# Editing a nanobody against a YezG family immunity protein

The target is a YezG family immunity protein from Gimesia: MIEGIEQFYQEVADSIQDAIPEEWVTARMEGVFYRDSILYLGEYTRKADGVARSFTTNEQGRSAFKGIRELFGNAEQSLWGRAIFELNAEGKFDMKLDYDDCDEDGYAIYDEERESKEIEERHRRLTR

The starting binder is a nanobody, numbered sequentially along its chain: EVQLVESGGGLVQAGGSLRLSCVASGIDSTLDNMAWYRQPPGNERDWVATILGDKAFYADSVKGRFTVSRDNAKNTLYLQMNSLEPEDTATYYCWDDLNNIWGQGTLVTVSS

Backbone model:
Amino acid sequence: MIEGIEQFYQEVADSIQDAIPEEWVTARMEGVFYRDSILYLGEYTRKADGVARSFTTNEQGRSAFKGIRELFGNAEQSLWGRAIFELNAEGKFDMKLDYDDCDEDGYAIYDEERESKEIEERHRRLTR
Amino acid sequence: EVQLVESGGGLVQAGGSLRLSCVASGIDSTLDNMAWYRQPPGNERDWVATILGDKAFYADSVKGRFTVSRDNAKNTLYLQMNSLEPEDTATYYCWDDLNNIWGQGTLVTVSS
Repeated sequence: MIEGIEQFYQEVADSIQDAIPEEWVTARMEGVFYRDSILYLGEYTRKADGVARSFTTNEQGRSAFKGIRELFGNAEQSLWGRAIFELNAEGKFDMKLDYDDCDEDGYAIYDEERESKEIEERHRRLTR
Repeated sequence: EVQLVESGGGLVQAGGSLRLSCVASGIDSTLDNMAWYRQPPGNERDWVATILGDKAFYADSVKGRFTVSRDNAKNTLYLQMNSLEPEDTATYYCWDDLNNIWGQGTLVTVSS
């Protein structure tokens, strides 16, 4: 475990709870770190009906998510360009790191085919 | 209340071009996360294109022919459709991801 990382995990989790406007069962926050920008995407499942909805990430969550990646760089760990923070309503979380399709400095490489597939899958969840 | 209104549909010959507009009105519309869908006659609604921040994404069937863009000053999302084919005939809808709101749709008919 990287020193100090648990506080950032808690800050991401708190930010997700604050950003979601209704009762929910599961949530996720995805970060994609391109060289020129960062894409943050929030998604949750509603408690009432299990339907997926998106949420707008807040500044605390984005800052903490970025802080996690900075800790990996400071700890001489390989840098990932994409990650998903998953959280349930009980407070259990997991962070899935993705090192694929990244440049030598750990930034995600834009790949239209990959990215379009992932967006289509997300939209299928959000519009069903 | 947020509303989305599509326009720009019509009858066009194969090989032609059209530009669709989706005007967002209301206090909470941001156009940050927006998509275009289409529903061919008698079929399910299919994803066409998405804009997320400064990135755009496309279904395989429209890549290289369609371009999604946004003009925040006009609160308008665009879909530029080039090299139209009869199978592009559909009612086109815009969708606001964050608000989960659909427009009413605009009909595009591509004749051979």

All structures and outcomes here come from a prediction model, and real binding may differ.

## Trial 1: N33E and L98I

The binder's Asn33, in CDR1, grazes target Leu41, while Leu98, in CDR3, brushes target Ser54, Phe55 and Thr56. With N33E and L98I, the design ranks higher and becomes the parent sequence.

Glu33 forms a salt bridge with target Arg122 and a hydrogen bond to His123, and Ile98 sits more snugly against the residues leucine brushed. Either the complementary charge or the closer fit could explain the gain.

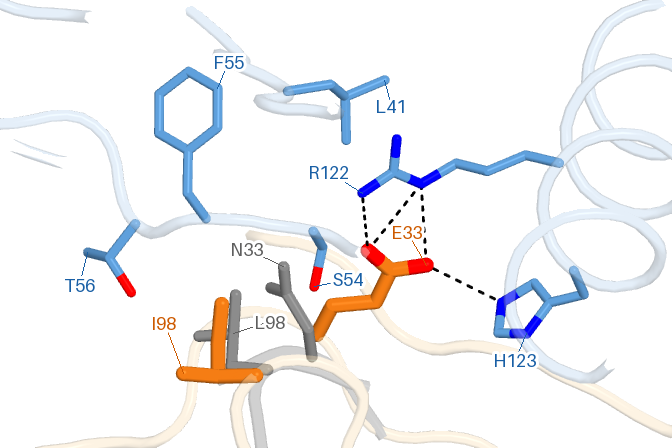
N33E and L98I, with old side chains in gray, new ones in orange, and target residues including Ser54, Phe55, Arg122 and His123 in blue. In every panel, a dashed line is a polar contact in that particular model; only those that persist from model to model count as bonds in the text.

## Trial 2: L31N and D54G

Leu31 has no lasting contact with the target. Asp54, in CDR2, hydrogen-bonds to target Ser37 but lies near the like charge of Asp36. L31N with D54G is far inferior by the score.

Neither new residue engages the target, and binder Lys55 loses its salt bridge to Asp36. Any relief from repulsion may be outweighed by a flexible glycine, or the missing leucine, unsettling the loops.

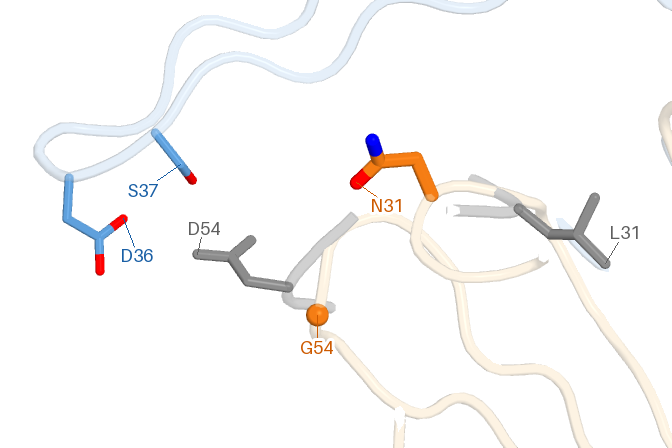
L31N and D54G, with target Asp36 and Ser37.

## Trial 3: W95Y and N99E

In CDR3, W95Y replaces a tryptophan resting on target His123, Leu126 and Thr127, and N99E changes a residue with no regular partner. The pair is computed to be unfavorable.

Tyr95 only skims Leu126 and Thr127, Glu99 finds no partner, and binder Glu33 loses its bond to His123. The smaller ring probably covers this end of the target helix less well.

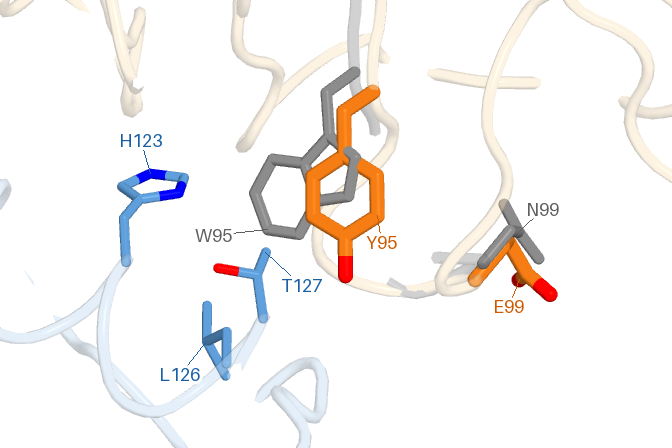
W95Y and N99E, with target His123, Leu126 and Thr127.

## Trial 4: F57N and D97Q

Phe57, in CDR2, lies against target Tyr110, Glu115, Ser116 and Ile119. Asp97, in CDR3, bonds to target Ser54 and pairs with Arg122. F57N with D97Q ranks much lower.

Asn57 hydrogen-bonds to Tyr110 and Ser116 and still meets Ile119, while Gln97 turns to His123. These new polar bonds apparently cannot replace a broad aromatic face, though the change at 97 may also contribute.

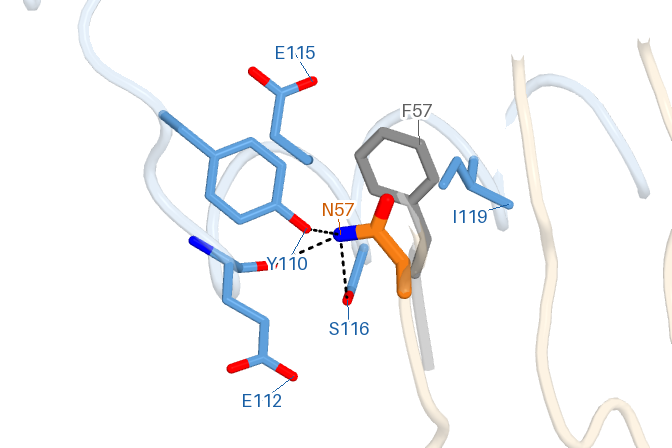
F57N, with target Tyr110, Glu115, Ser116 and Ile119.

## Trial 5: E33H and I98L

E33H replaces the glutamate bonded to target Arg122 and His123, and I98L reverts the isoleucine lying on target residues 54 to 56. The result ranks about level, and the parent sequence stays.

His33 lightly touches target Tyr40 and Leu41, and Leu98 makes only loose contact. The contacts do not explain the tie, which cautions against treating the Glu33 salt bridge as essential.

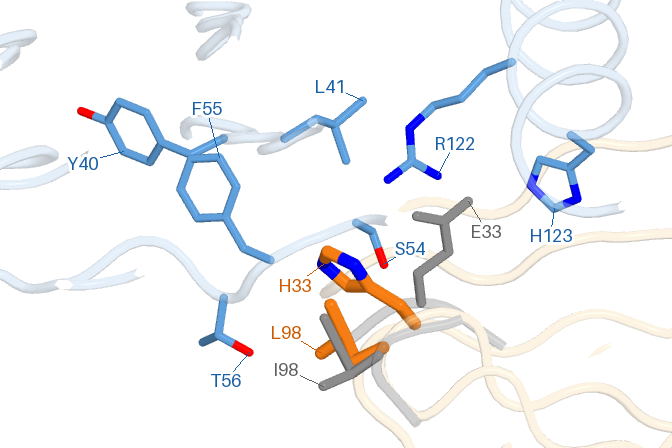
E33H and I98L, with target Tyr40, Leu41, Phe55, Arg122 and His123.

## Trial 6: A56P and F57Y

The backbone of binder Ala56 bonds to target Tyr110, and Phe57 covers that residue along with Glu115, Ser116 and Ile119. A56P with F57Y is superior by the score, and both edits carry forward.

Pro56 preserves the backbone bond. Tyr57 keeps the ring's contacts and adds a hydrogen bond to Glu115. The hydroxyl may help, as may proline's stiffening of CDR2.

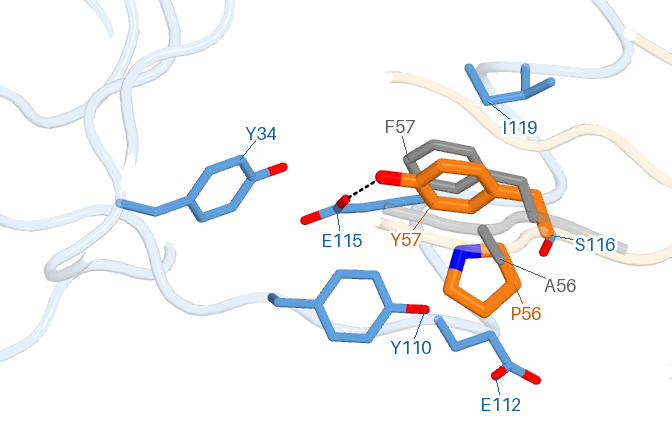
A56P and F57Y, with target Tyr110, Glu115, Ser116 and Ile119.

## Trial 7: L52D and Y57R

Leu52, in CDR2, nestles against target Leu39 and Leu41, while Tyr57 spans target Tyr110 and the helix around Ser116. L52D with Y57R is computed to be strongly unfavorable.

The model cannot place this variant reliably, so its contacts are unknown. Plausibly, a charge beside leucines is costly, and a flexible arginine is a poor substitute for the ring.

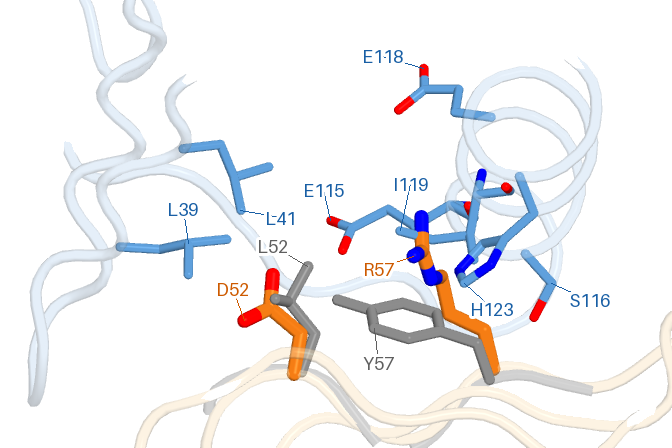
L52D and Y57R laid onto the earlier design's pose, with target Leu39, Leu41, Glu115 and Ile119.

## Trial 8: L52F and Y57Q

L52F enlarges the side chain facing target Leu39 and Leu41, and Y57Q replaces the tyrosine bonded to target Glu115. This design ranks far below the parent sequence.

The binder shifts. Phe52 meets target Tyr34 and residues 37 to 39, Gln57 lacks the Tyr110 contact and Glu115 bond, and binder Glu33 parts from Arg122 and His123. Extra bulk at 52 may displace the binder just as its grip at 57 loosens.

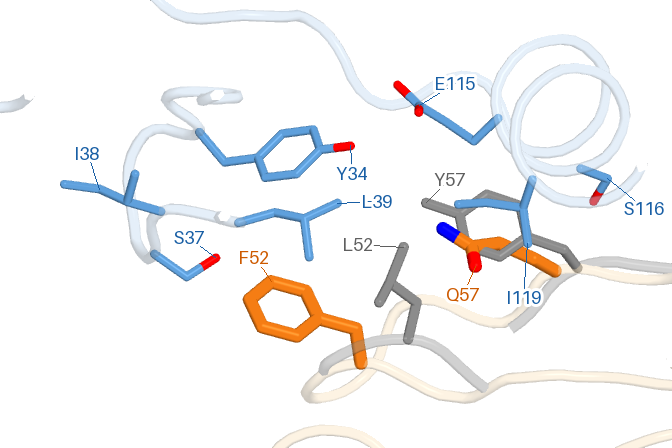
L52F and Y57Q, with target Tyr34, Leu39, Glu115 and Ile119.

## Trial 9: D97V and N100L

In CDR3, Asp97 engages target Ser54 and Arg122, and Asn100 leans on target Arg53. D97V with N100L is computed to be roughly neutral and is not kept.

Val97 bonds to Ser54 through its backbone and touches His123, while Leu100 takes over the Arg53 contact. The salt bridge from 97 seems dispensable here, perhaps because nonpolar contact compensates.

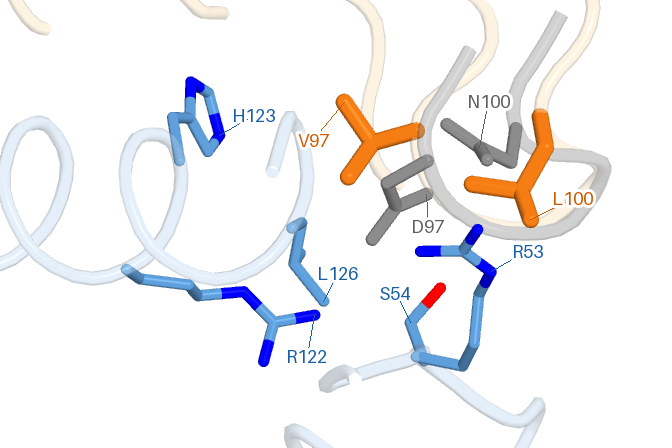
D97V and N100L, with target Arg53, Ser54, Arg122 and His123.

## Trial 10: L52A and G53S

L52A trims the leucine against target Leu39 and Leu41, and G53S adds a side chain where glycine has no regular contact. The pair ranks higher, giving a new parent sequence.

Ala52 only grazes Leu39, but Ser53 settles against it and hydrogen-bonds to target Ser37 and the backbone of Ile38. Binder Asp32 also gains bonds to target Thr57. A smaller residue at 52 may let the serine reach this strand's polar groups.

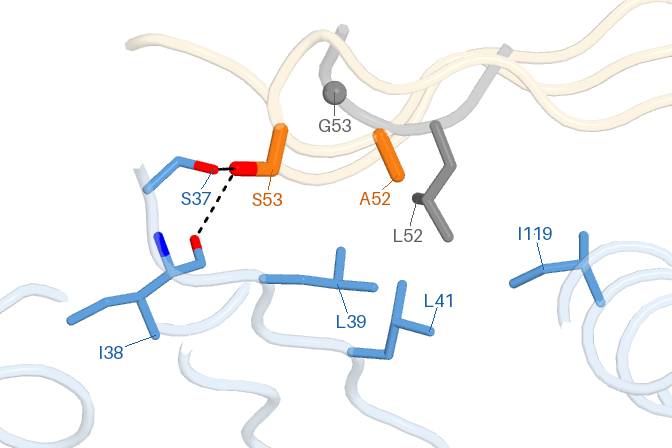
L52A and G53S, with target Ser37, Ile38, Leu39 and Leu41.

## Trial 11: S53I and Y57K

Binder Ser53 bonds to target Ser37 and Ile38, and Tyr57 now bonds to target Tyr34 as well as Glu115. S53I with Y57K is markedly inferior by the score.

Ile53 touches Ser37 and Leu39 but has no hydroxyl to offer. Lys57 forms a salt bridge with Glu115 while giving up Tyr34 and Tyr110. The charge pair apparently cannot offset the combined losses.

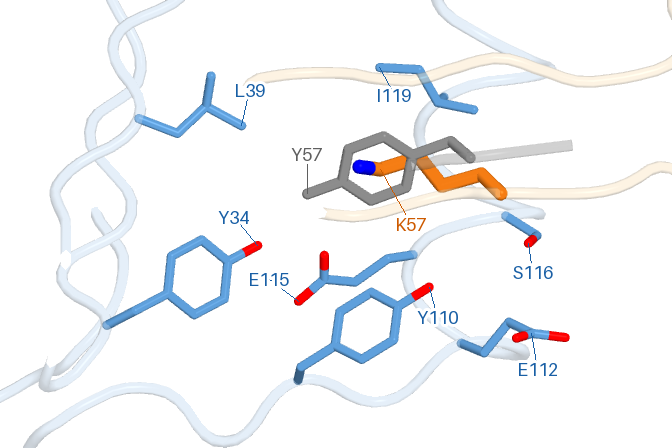
Y57K, with target Tyr34, Tyr110, Glu115 and Ile119.

## Trial 12: Y57H and Y58M

Tyr57 links target Tyr34, Tyr110 and the helix, while Tyr58 rests on target Glu112 and bonds to Ser116 through its backbone. Y57H with Y58M ranks lower.

His57 keeps the helix contacts but loses both target tyrosines and the Glu115 bond. Met58 retains the backbone bond without the Glu112 contact. The larger rings probably suit this surface better.

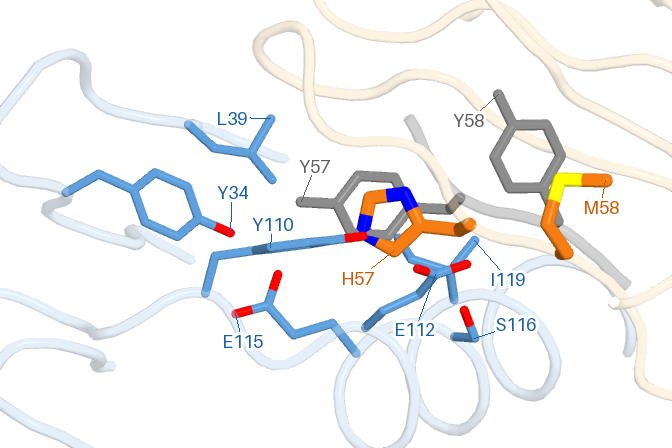
Y57H and Y58M, with target Tyr34, Tyr110, Glu112 and Glu115.

## Trial 13: S53G and K55R

S53G removes the hydroxyl facing target Ser37 and Ile38. K55R alters a CDR2 lysine that lies on target Tyr34 and Tyr110 and pairs with Asp36. Together they are computed to be unfavorable.

Arg55 keeps those contacts and adds a bond to Ser37, whereas Gly53 merely brushes Leu39. The missing serine bonds are a likely cause, although arginine may share the cost.

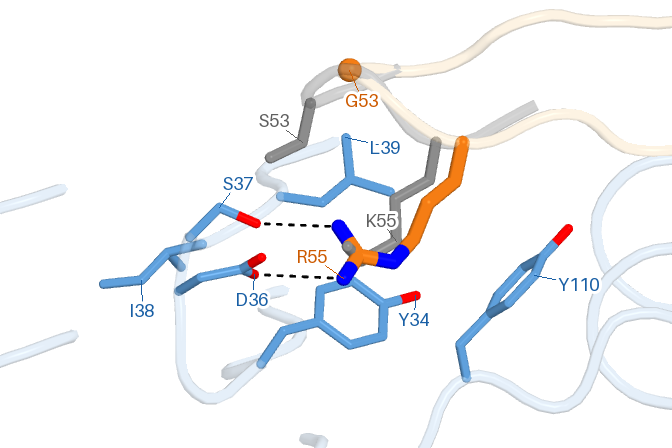
S53G and K55R, with target Tyr34, Asp36, Ser37 and Ile38.

## Trial 14: A35G and D97E

Ala35, in CDR1, lightly touches target His123, and Asp97 now bonds to target Ser54 and Thr56. A35G with D97E falls lower in the ranking.

Gly35 loses contact, Glu97 trades those bonds for a salt bridge to Arg122, and the pose moves. The longer acid may pull CDR3 out of place, or glycine may loosen the binder's fold.

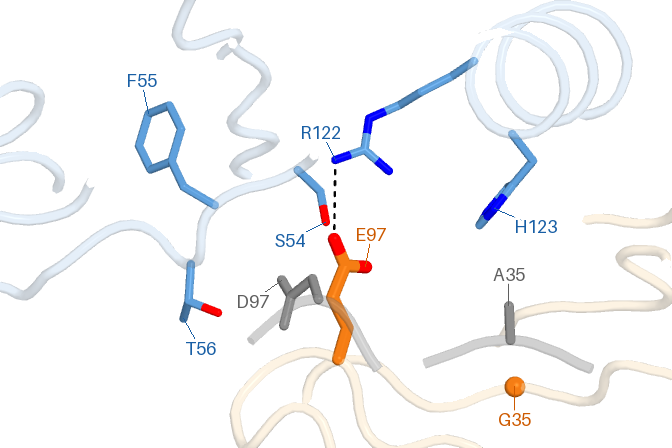
A35G and D97E, with target Ser54, Thr56, Arg122 and His123.

## Trial 15: K55R and D97P

K55R again replaces the lysine paired with target Asp36, this time alongside D97P at the aspartate bonded to target Ser54 and Thr56. The variant is inferior by the score.

Arg55 holds Asp36 and bonds to Ser37 but leaves Tyr110. Pro97 only skims Ser54 and Leu126. Proline lacks a backbone NH and restricts loop shape, either of which could explain the lost Ser54 bond.

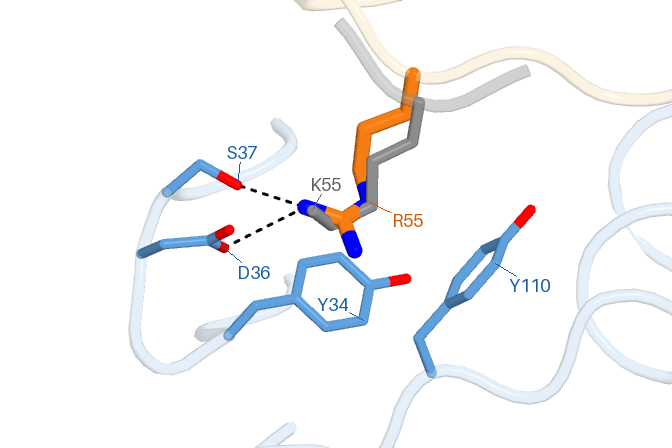
K55R, with target Tyr34, Asp36, Ser37 and Tyr110.

## Trial 16: S53R and Y57S

S53R lengthens the residue bonded to target Ser37 and Ile38, while Y57S shortens the one spanning target Tyr34, Tyr110 and the helix. The combination ranks lower.

Arg53 keeps the Ile38 bond but not the one to Ser37, and Ser57 reaches only Ser116 and Ile119. Serine is probably too small to cover the tyrosine's site.

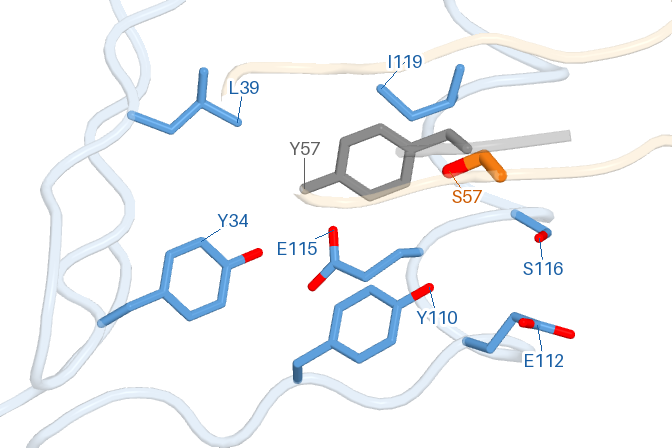
Y57S, with target Tyr34, Tyr110, Ser116 and Ile119.

## Trial 17: S53L and D97W

Binder Ser53 bonds to target Ser37 and Ile38, and Asp97 to target Ser54 and Thr56. S53L with D97W is computed to be unfavorable.

Leu53 retains only the Leu39 contact, and Trp97 keeps Ser54 but loses Thr56. As in every trial since the tenth, binder Asp32 also loses its bonds to target Thr57. Added bulk seems a poor exchange for this polar network.

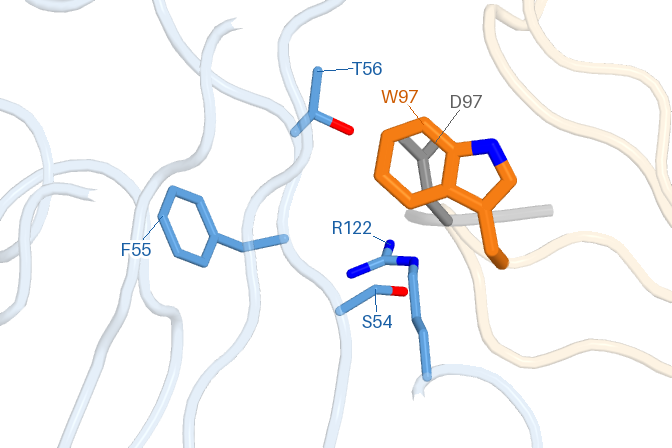
D97W, with target Ser54, Phe55, Thr56 and Arg122.

## The resulting design

The best design comes from trial 10 and carries N33E, L52A, G53S, A56P, F57Y and L98I. It ranks far above the start, with a confidently predicted interface.

Its sequence is: EVQLVESGGGLVQAGGSLRLSCVASGIDSTLDEMAWYRQPPGNERDWVATIASDKPYYADSVKGRFTVSRDNAKNTLYLQMNSLEPEDTATYYCWDDINNIWGQGTLVTVSS

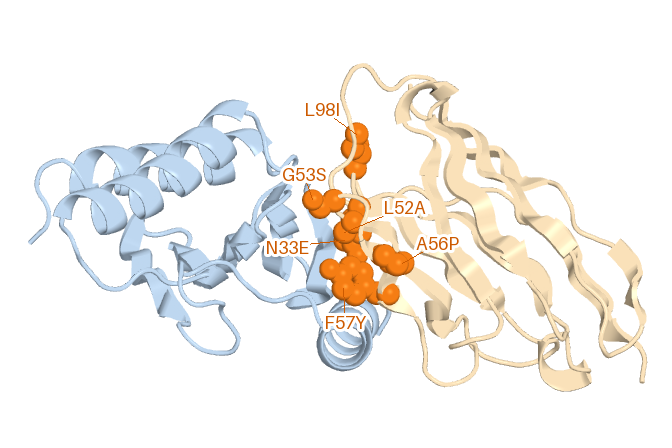
The final complex, with the target in pale blue, the binder in pale orange and the changed side chains as orange spheres.

## What this target wants

Because the edits came in pairs, preferences at single positions are inferences. The predictions most consistently favor an aromatic residue at binder position 57, especially tyrosine, which covers target Tyr110 and the helix from Glu115 to Ile119 while bonding to Tyr34 and Glu115. Nearby, they favor a small Ala52 with a hydrogen-bonding Ser53 against target residues 37 to 39, Lys55 opposite Asp36, and Pro56 and Tyr58 flanking the ring.

Farther along the target helix, binder Trp47, Tyr37 and Trp95 supply broad aromatic surfaces around His123. Glu33 complements target Arg122, though a histidine variant ranks similarly. Binder Asp32 and Asp97 bond to the target segment from Ser54 to Thr57, and valine at 97 is tolerated in an earlier parent sequence.

The predictions disfavor designs that give up the large ring at 57, put an acid or a bulky ring at 52, replace Ser53, shrink Trp95, or place glycine at 54. New salt bridges and hydrogen bonds often appear in lower-ranked designs, so they are best judged against the contacts they displace.